The starting design was a 68-residue minibinder of four helices, set against the phosphatase NudJ from Gammaproteobacteria.

Target sequence: MVTPDNWHPHVTVAALVERDGQFLLVEEWSRGRRVFNQPAGHVEPCETLIEACRRETLEETGWRVEPTAVLAVQRWHRPYSQHTYFRTVLIAEALEEKANAELDSDIIQAHWMSYDDIIRARASLRSPLVESTVATYLDGQCYPLSLLQDWG

Starting binder sequence: MSLEALARMNPWQVQQEVERGLRTYSAAELIADLRRKLREAGASNDDYPNVYHAIKRLERHMREKAAQ

Predicted complex (target, then binder):
Amino acid sequence: MVTPDNWHPHVTVAALVERDGQFLLVEEWSRGRRVFNQPAGHVEPCETLIEACRRETLEETGWRVEPTAVLAVQRWHRPYSQHTYFRTVLIAEALEEKANAELDSDIIQAHWMSYDDIIRARASLRSPLVESTVATYLDGQCYPLSLLQDWG
Amino acid sequence: MSLEALARMNPWQVQQEVERGLRTYSAAELIADLRRKLREAGASNDDYPNVYHAIKRLERHMREKAAQ
């Protein structure tokens, strides 16, 4: 594989949002099929990880959330590609659903899914990270938000 | 802008390119052009994440303009 001179990793966030035993997931179009993922996306210029998490979750699900802890920082290199992701997963509390939210065009809808629902949908998960992220949360992993320091 | 050029851009450069395009074209026109190029390449957001990010920025622009 040839790495271009301007290669850079993808810095992304994802939201792990649990309410009453159910997890907030996004159903979206990918390669002509429907897949499920946590709300997730790239950090934009001048955003903190916390700000990116709030924004992506609102844009993709219509839910306002508040990050409360860090679950993990995940490195994922997509096989047979030049794309490497550093994905910071924040545990977040669901605050309210925005009325009449207009979602990003590739989003079919948001779902509240139990872990069993997620397992049953395994063949339709966007990546192995979707299921493993929920499993990591259920195992009790969390780190304080002070792990994230904003020096700018 | 070509898919390859956008793929080489960092997030700041992507933002500047989107803003440049909006000086001449509508967000809808830019989105349609980018999606057409993705279809012609047989590509997904896994292949061109920066292009899909640009589309999301343009859609946000459309939502913000419609709310005014």

The binder leaned mainly on its fourth helix, where K56, R57, R60 and R63 faced an acidic stretch of the target comprising E44, E56, E59, E60 and D104. The loop before that helix brought the binder's D46 and D47 up to the target's R31, R78 and R126, while the earlier helices added contacts with the target's N6, P45, S105 and D106. All structures and changes in binding described here were predicted by computer, not measured in experiments.

Round 1 combined A7→S, R35→K, D46→W and E59→D. A7 had no lasting contact, R35 bonded to the target's S105 and D106, D46 met its R78 and R126, and the binder's E59 hydrogen-bonded to S105. The variant was a better predicted binder and became the baseline. The pose shifted, and W46 lay against the target's T12, A40, G41, H42, Y85 and R126, with a backbone hydrogen bond to H42. K35 and D59 kept their predecessors' partners, and S7 only grazed the target's M1. Covering so much surface with an indole was a plausible source of the gain, though the four mutations were not separated.

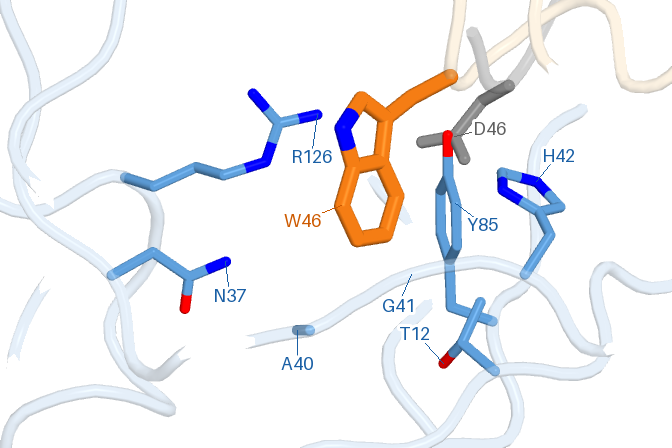
D46→W near the target's T12, H42, Y85 and R126, with the old binder laid onto the new pose, the old side chain gray, the new one orange and target residues blue. Here and below, any dashes link polar atoms that lie close in one sampled model; the text follows the consensus of the predictions, so the two can differ.

Round 2 tried E4→F, K35→I, D47→G and Y52→L. On the target, E4 had brushed M1, K35 had bonded to S105 and D106, D47 had paired with R31 and R78, and Y52 had rested on G41 and H42 while hydrogen-bonding to E56. The set was computed to be strongly unfavorable, and no reliable pose emerged. Stripping several polar partners at once may have been too much.

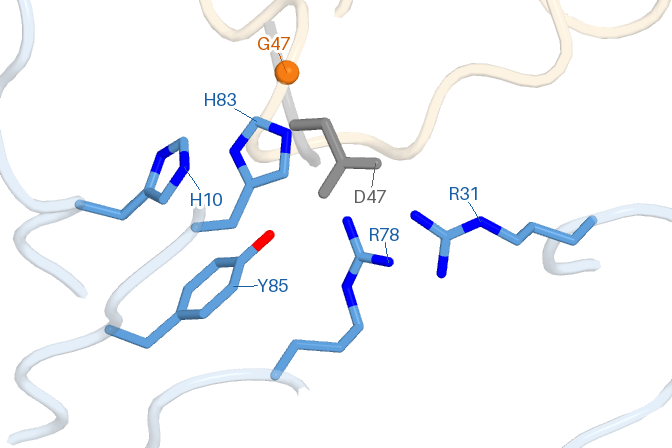
D47→G laid onto the earlier pose, near the target's R31, R78, H83 and Y85.

In round 3, S44→D and H53→Y changed a loop serine touching the target's R31 and a histidine lying on its E44. The pair was computed to be favorable and was carried forward. D44 formed salt bridges with the target's R31 and R126 and a hydrogen bond to S30, while Y53 covered both E44 and P45. A carboxylate between arginines and a larger ring against a proline both made chemical sense, and either could have been responsible.

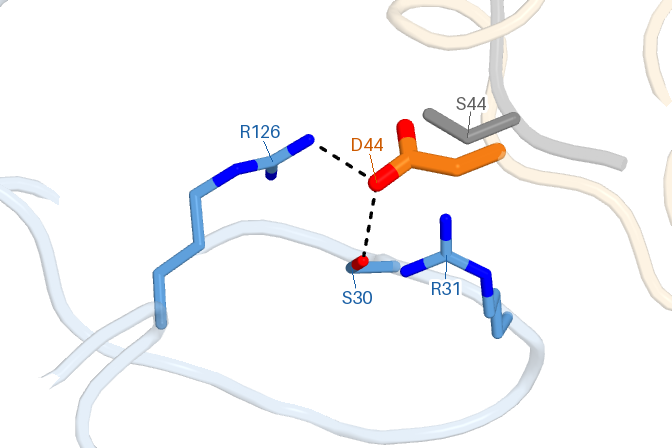
S44→D with the target's S30, R31 and R126.

Round 4 made only A41→V, at a third-helix position with no persistent target contact. This gave a better predicted binder and a new baseline. The valine stayed clear of the target too, but contacts lost in round 3 returned: the binder's W46 and P49 with the target's H42, and D47 with Y85. The larger side chain may have steadied the nearby loop from within the binder.

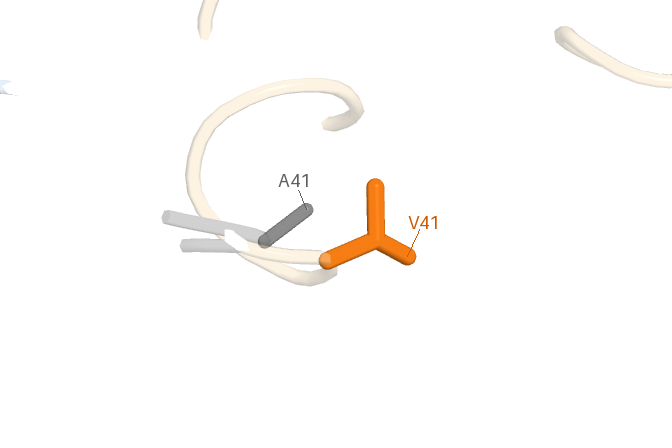
A41→V, with no target residue close enough to be drawn.

Round 5 tested W46→L, replacing the ring that spanned the target's surface from T12 and H42 to Y85 and R126. The leucine variant was a poorer predicted binder, so tryptophan stayed. L46 made backbone hydrogen bonds to the target's H10 and H42 but packed only against H42. Hydrophobicity alone was apparently insufficient on a patch that suited a broad, flat side chain.

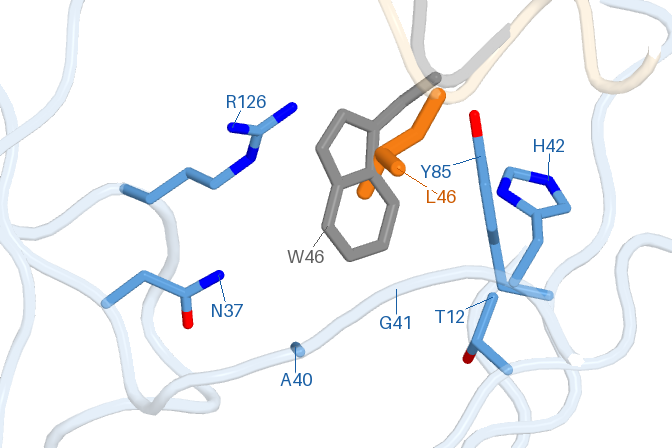
W46→L among the target's T12, A40, G41, H42, Y85 and R126.

Y48→I, in round 6, altered a loop tyrosine resting on the target's M1. Predicted binding was essentially unchanged, and the baseline stood. The isoleucine made no lasting contact, and the hydrogen bonds from the binder's W46 and D47 to the target's Y85 disappeared, suggesting that neither these nor the M1 contact contributed much.

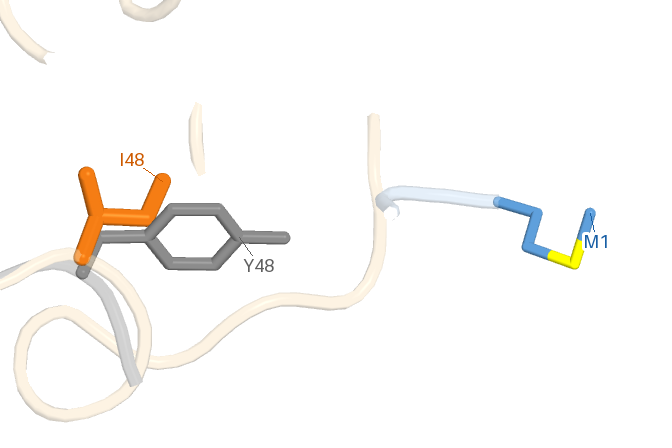
Y48→I beside the target's M1.

Round 7 paired D47→Y with Y53→R. The aspartate had engaged the target's R78, H83 and Y85, and the tyrosine had covered its E44 and P45. The result was a much poorer predicted binder whose position could not be settled. Losing the charge pair with R78, the ring against P45, or both could account for it.

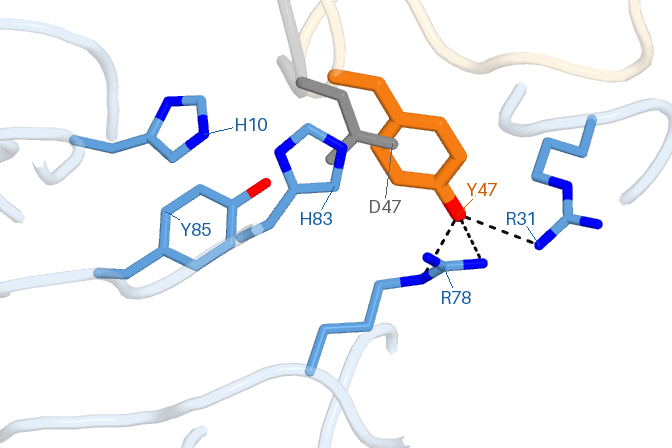
D47→Y near the target's R31, R78, H83 and Y85.

Round 8 rewrote the loop with N45→H, W46→H, D47→Y and Y48→M. On the target, N45 had hydrogen-bonded to D106, W46 had filled its broad patch, D47 had paired with R78, and Y48 had touched M1. Together these were computed to be highly unfavorable. H45 still reached D106, but H46 kept only Y85 and R126, Y47 exchanged the salt bridge for a hydrogen bond and packing, and M48 found no steady partner. Reduced coverage and the missing negative charge were both likely costs.

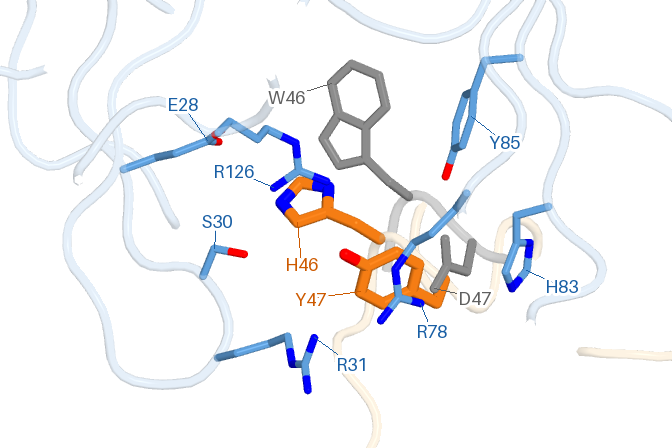
W46→H and D47→Y with the target's R78, H83, Y85 and R126.

Round 9 made K56→F, at a lysine that formed salt bridges with the target's E56, E59, E60 and D104 despite the nearby R55. This single mutation produced a far poorer predicted binder, with no dependable pose. A phenyl ring cannot compensate clustered carboxylates, so the positive charge was probably central to the interface.

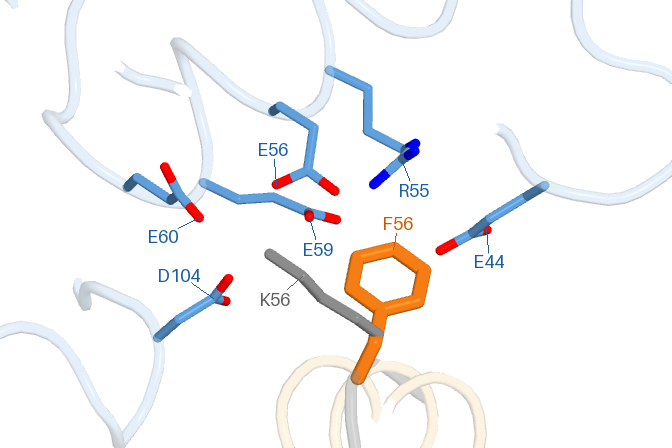
K56→F laid onto the earlier pose, among the target's E56, E59, E60 and D104.

In round 10, A66→H changed a residue near the end of the fourth helix that had no regular contact with the target. It was computed to be favorable and joined the baseline. The histidine lay against the target's E102 and hydrogen-bonded to it. A longer, polar side chain seemed to extend the interface to an acid that alanine could not reach.

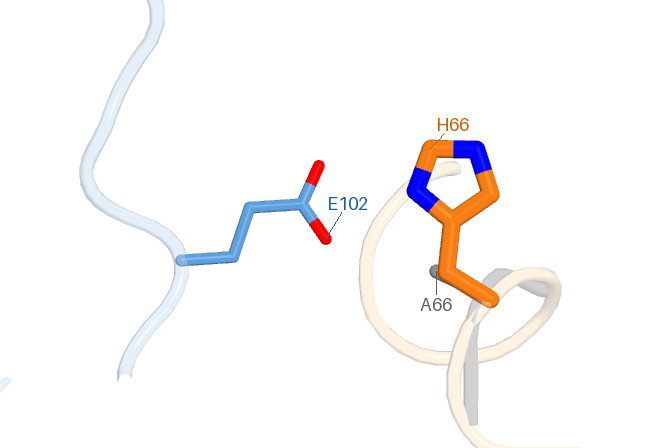
A66→H beside the target's E102.

Round 11 tried M62→Q, where the methionine only skimmed the target's E102. It made no appreciable difference to predicted binding and was not kept. The glutamine skimmed E102 just as lightly, so being polar near this acid was apparently not enough without a real contact.

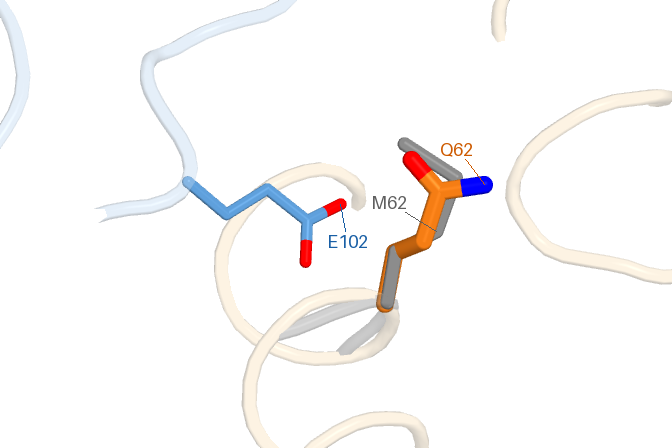
M62→Q near the target's E102.

Q13→E followed in round 12, at a second-helix position that did not engage the target. The computed effect was neutral, leaving the baseline in place. The glutamate also found no partner, and its charge was presumably too remote to matter.

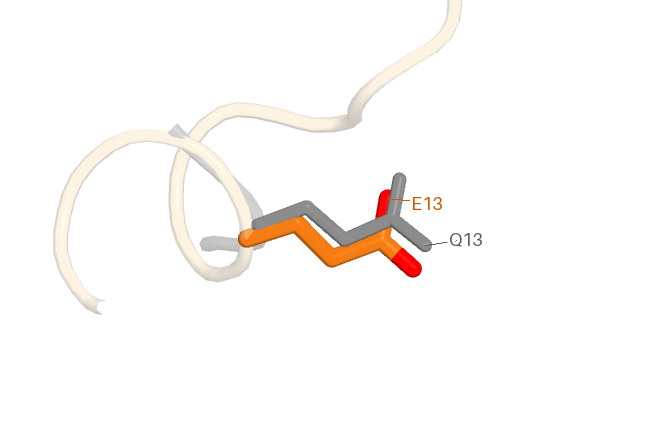
Q13→E, with no target residue near enough to be drawn.

Round 13 combined L58→F, at a leucine with no stable target contact, with M62→Q at the edge of the target's E102. This variant was a much poorer predicted binder. Neither new residue gained a contact, but elsewhere the binder's W46 lost the target's T12 and picked up R78, while P11 and I31 came off the target's P45 and S105. Since M62→Q alone had been neutral, suspicion fell on the phenylalanine, whose bulk may have disturbed the packing of the binder's helices.

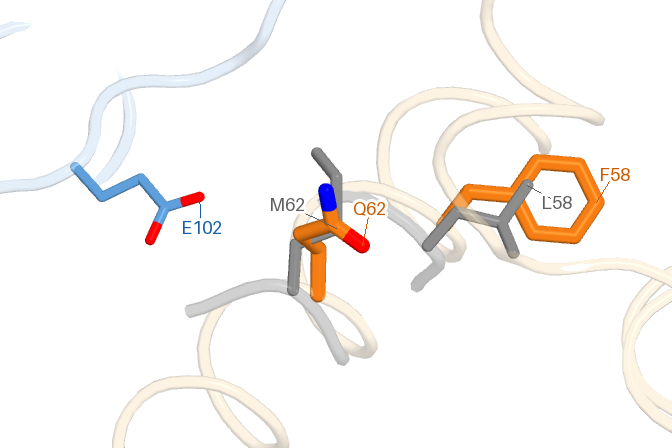
L58→F and M62→Q, with the target's E102.

Round 14 brought S7→E, A43→V, P49→A and R60→Q. S7 had grazed the target's M1 and N6, and A43 its R31, whereas P49 sat on H10 and H42 and R60 paired with the target's E44 and E59. The combination was computed to be strongly unfavorable and yielded no trustworthy pose. The proline and arginine had more contact to lose, although the blame could not be apportioned.

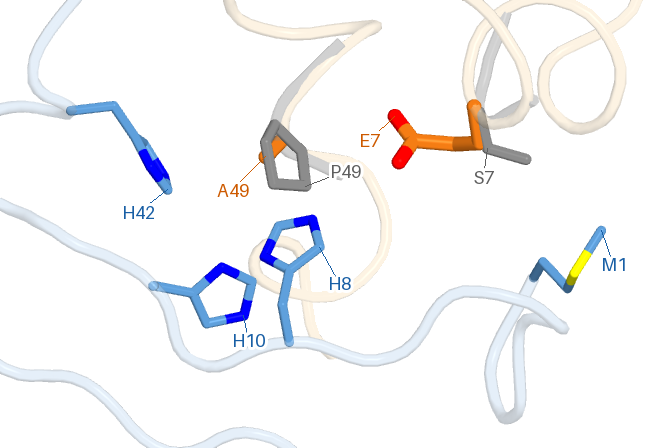
P49→A and S7→E laid onto the earlier pose, with the target's M1, H8, H10 and H42.

Round 15 made K35→H, A43→Q, W46→N and Y53→R. On the target, these positions had respectively bonded to S105 and D106, brushed R31, covered the patch around G41 and Y85, and lain on E44 and P45. A far poorer predicted binder resulted. The pose moved, H35 barely reached its old partners, Q43 had none, and N46 turned to the target's R78 and R126, much like the original aspartate. R53 gained a salt bridge with the target's E44, which apparently could not offset the losses.

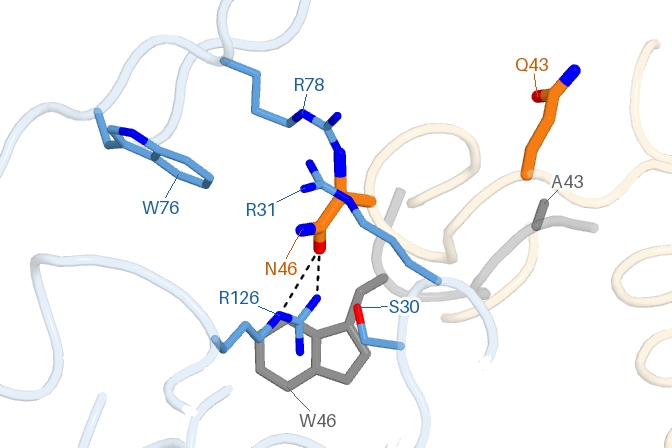
W46→N and A43→Q near the target's R31, R78 and R126, with the old binder laid onto the new pose.

In round 16 the mutations were D44→Y, W46→M, Y48→M and D59→H. D44 had engaged the target's S30, R31 and R126, W46 its usual patch, Y48 its M1, and D59 its D104 and S105. The set was computed to be very unfavorable, and the binder could not be placed with confidence. Removing both the loop's carboxylate at 44 and its indole probably weakened that end of the interface.

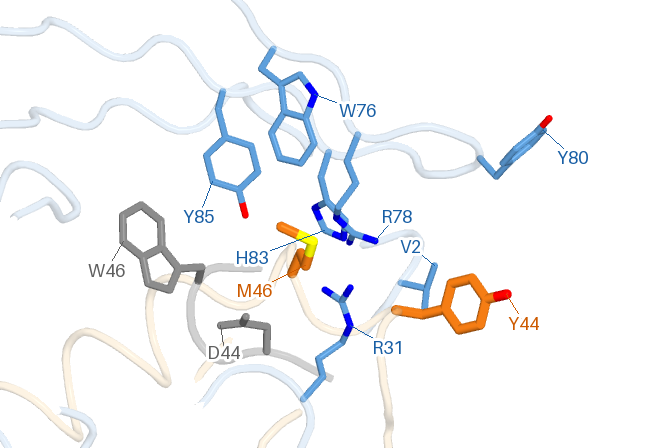
W46→M and D44→Y laid onto the earlier pose, near the target's R31, R78, H83 and Y85.

Round 17 tested Y48→H, Y52→Q, D59→E and R63→V. Y48 had touched the target's M1, Y52 its G41, H42 and E56, and D59 its D104 and S105, while R63 had reached the target's E59, E102 and D104. The variant was a much poorer predicted binder and lacked a well-defined pose. Position 48 had tolerated a change and the starting design had docked with glutamate at 59, making the loss of Y52 or R63 the likelier cause.

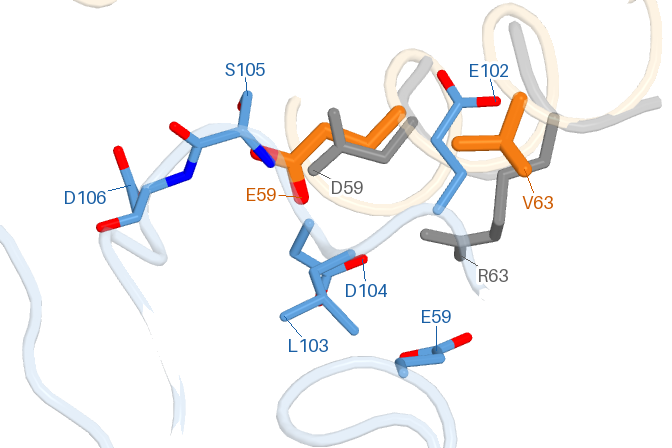
R63→V and D59→E laid onto the earlier pose, near the target's E59, E102, D104 and S105.

Round 18 made G42→E, at a loop glycine in slight contact with the target's R31. It was computed to be unfavorable and was dropped. E42 formed a backbone hydrogen bond to R31 but no salt bridge, while the binder's W46 lost its contacts with the target's T12 and H42, and I31 left S105. Glycine may have allowed a backbone turn that positioned the tryptophan.

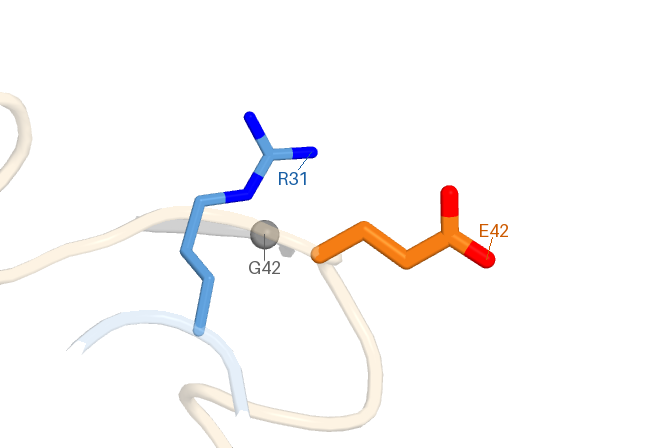
G42→E beside the target's R31.

The best design overall was the baseline from round 10, carrying A7→S, R35→K, A41→V, S44→D, D46→W, H53→Y, E59→D and A66→H. It was a far better predicted binder than the start, with a confidently modelled interface.

Final binder sequence: MSLEALSRMNPWQVQQEVERGLRTYSAAELIADLKRKLREVGADNWDYPNVYYAIKRLDRHMREKHAQ

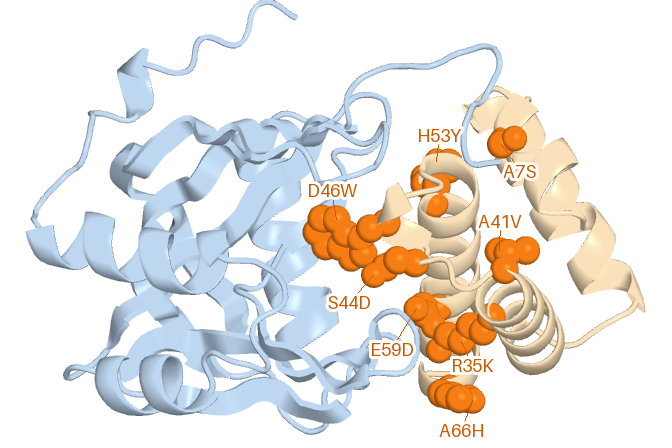
The final complex, with the target pale blue, the binder pale orange and the side chains that differ from the start as orange spheres.

The predictions favored a binder with a large aromatic at position 46, covering the target's T12, A40, G41, Y85 and R126, and a positive charge at 56 facing its acidic cluster. Single mutations supported both, as they did a histidine at 66 for the target's E102 and, away from the interface, valine at 41 and glycine at 42. Evidence from grouped mutations also favored arginines at 60 and 63 for the target's acids, aspartates at 44 and 47 for its arginines, lysine at 35 for its D106, and proline at 49 with tyrosines at 52 and 53 along the target's G41 to P45 stretch. Binder positions 13, 48 and 62 tolerated the single changes tried. The predictions argued against shrinking the tryptophan, removing charges that complemented the target, or adding bulk at 42 and probably 58, where side chains that hardly met the target still seemed able to unsettle the interface.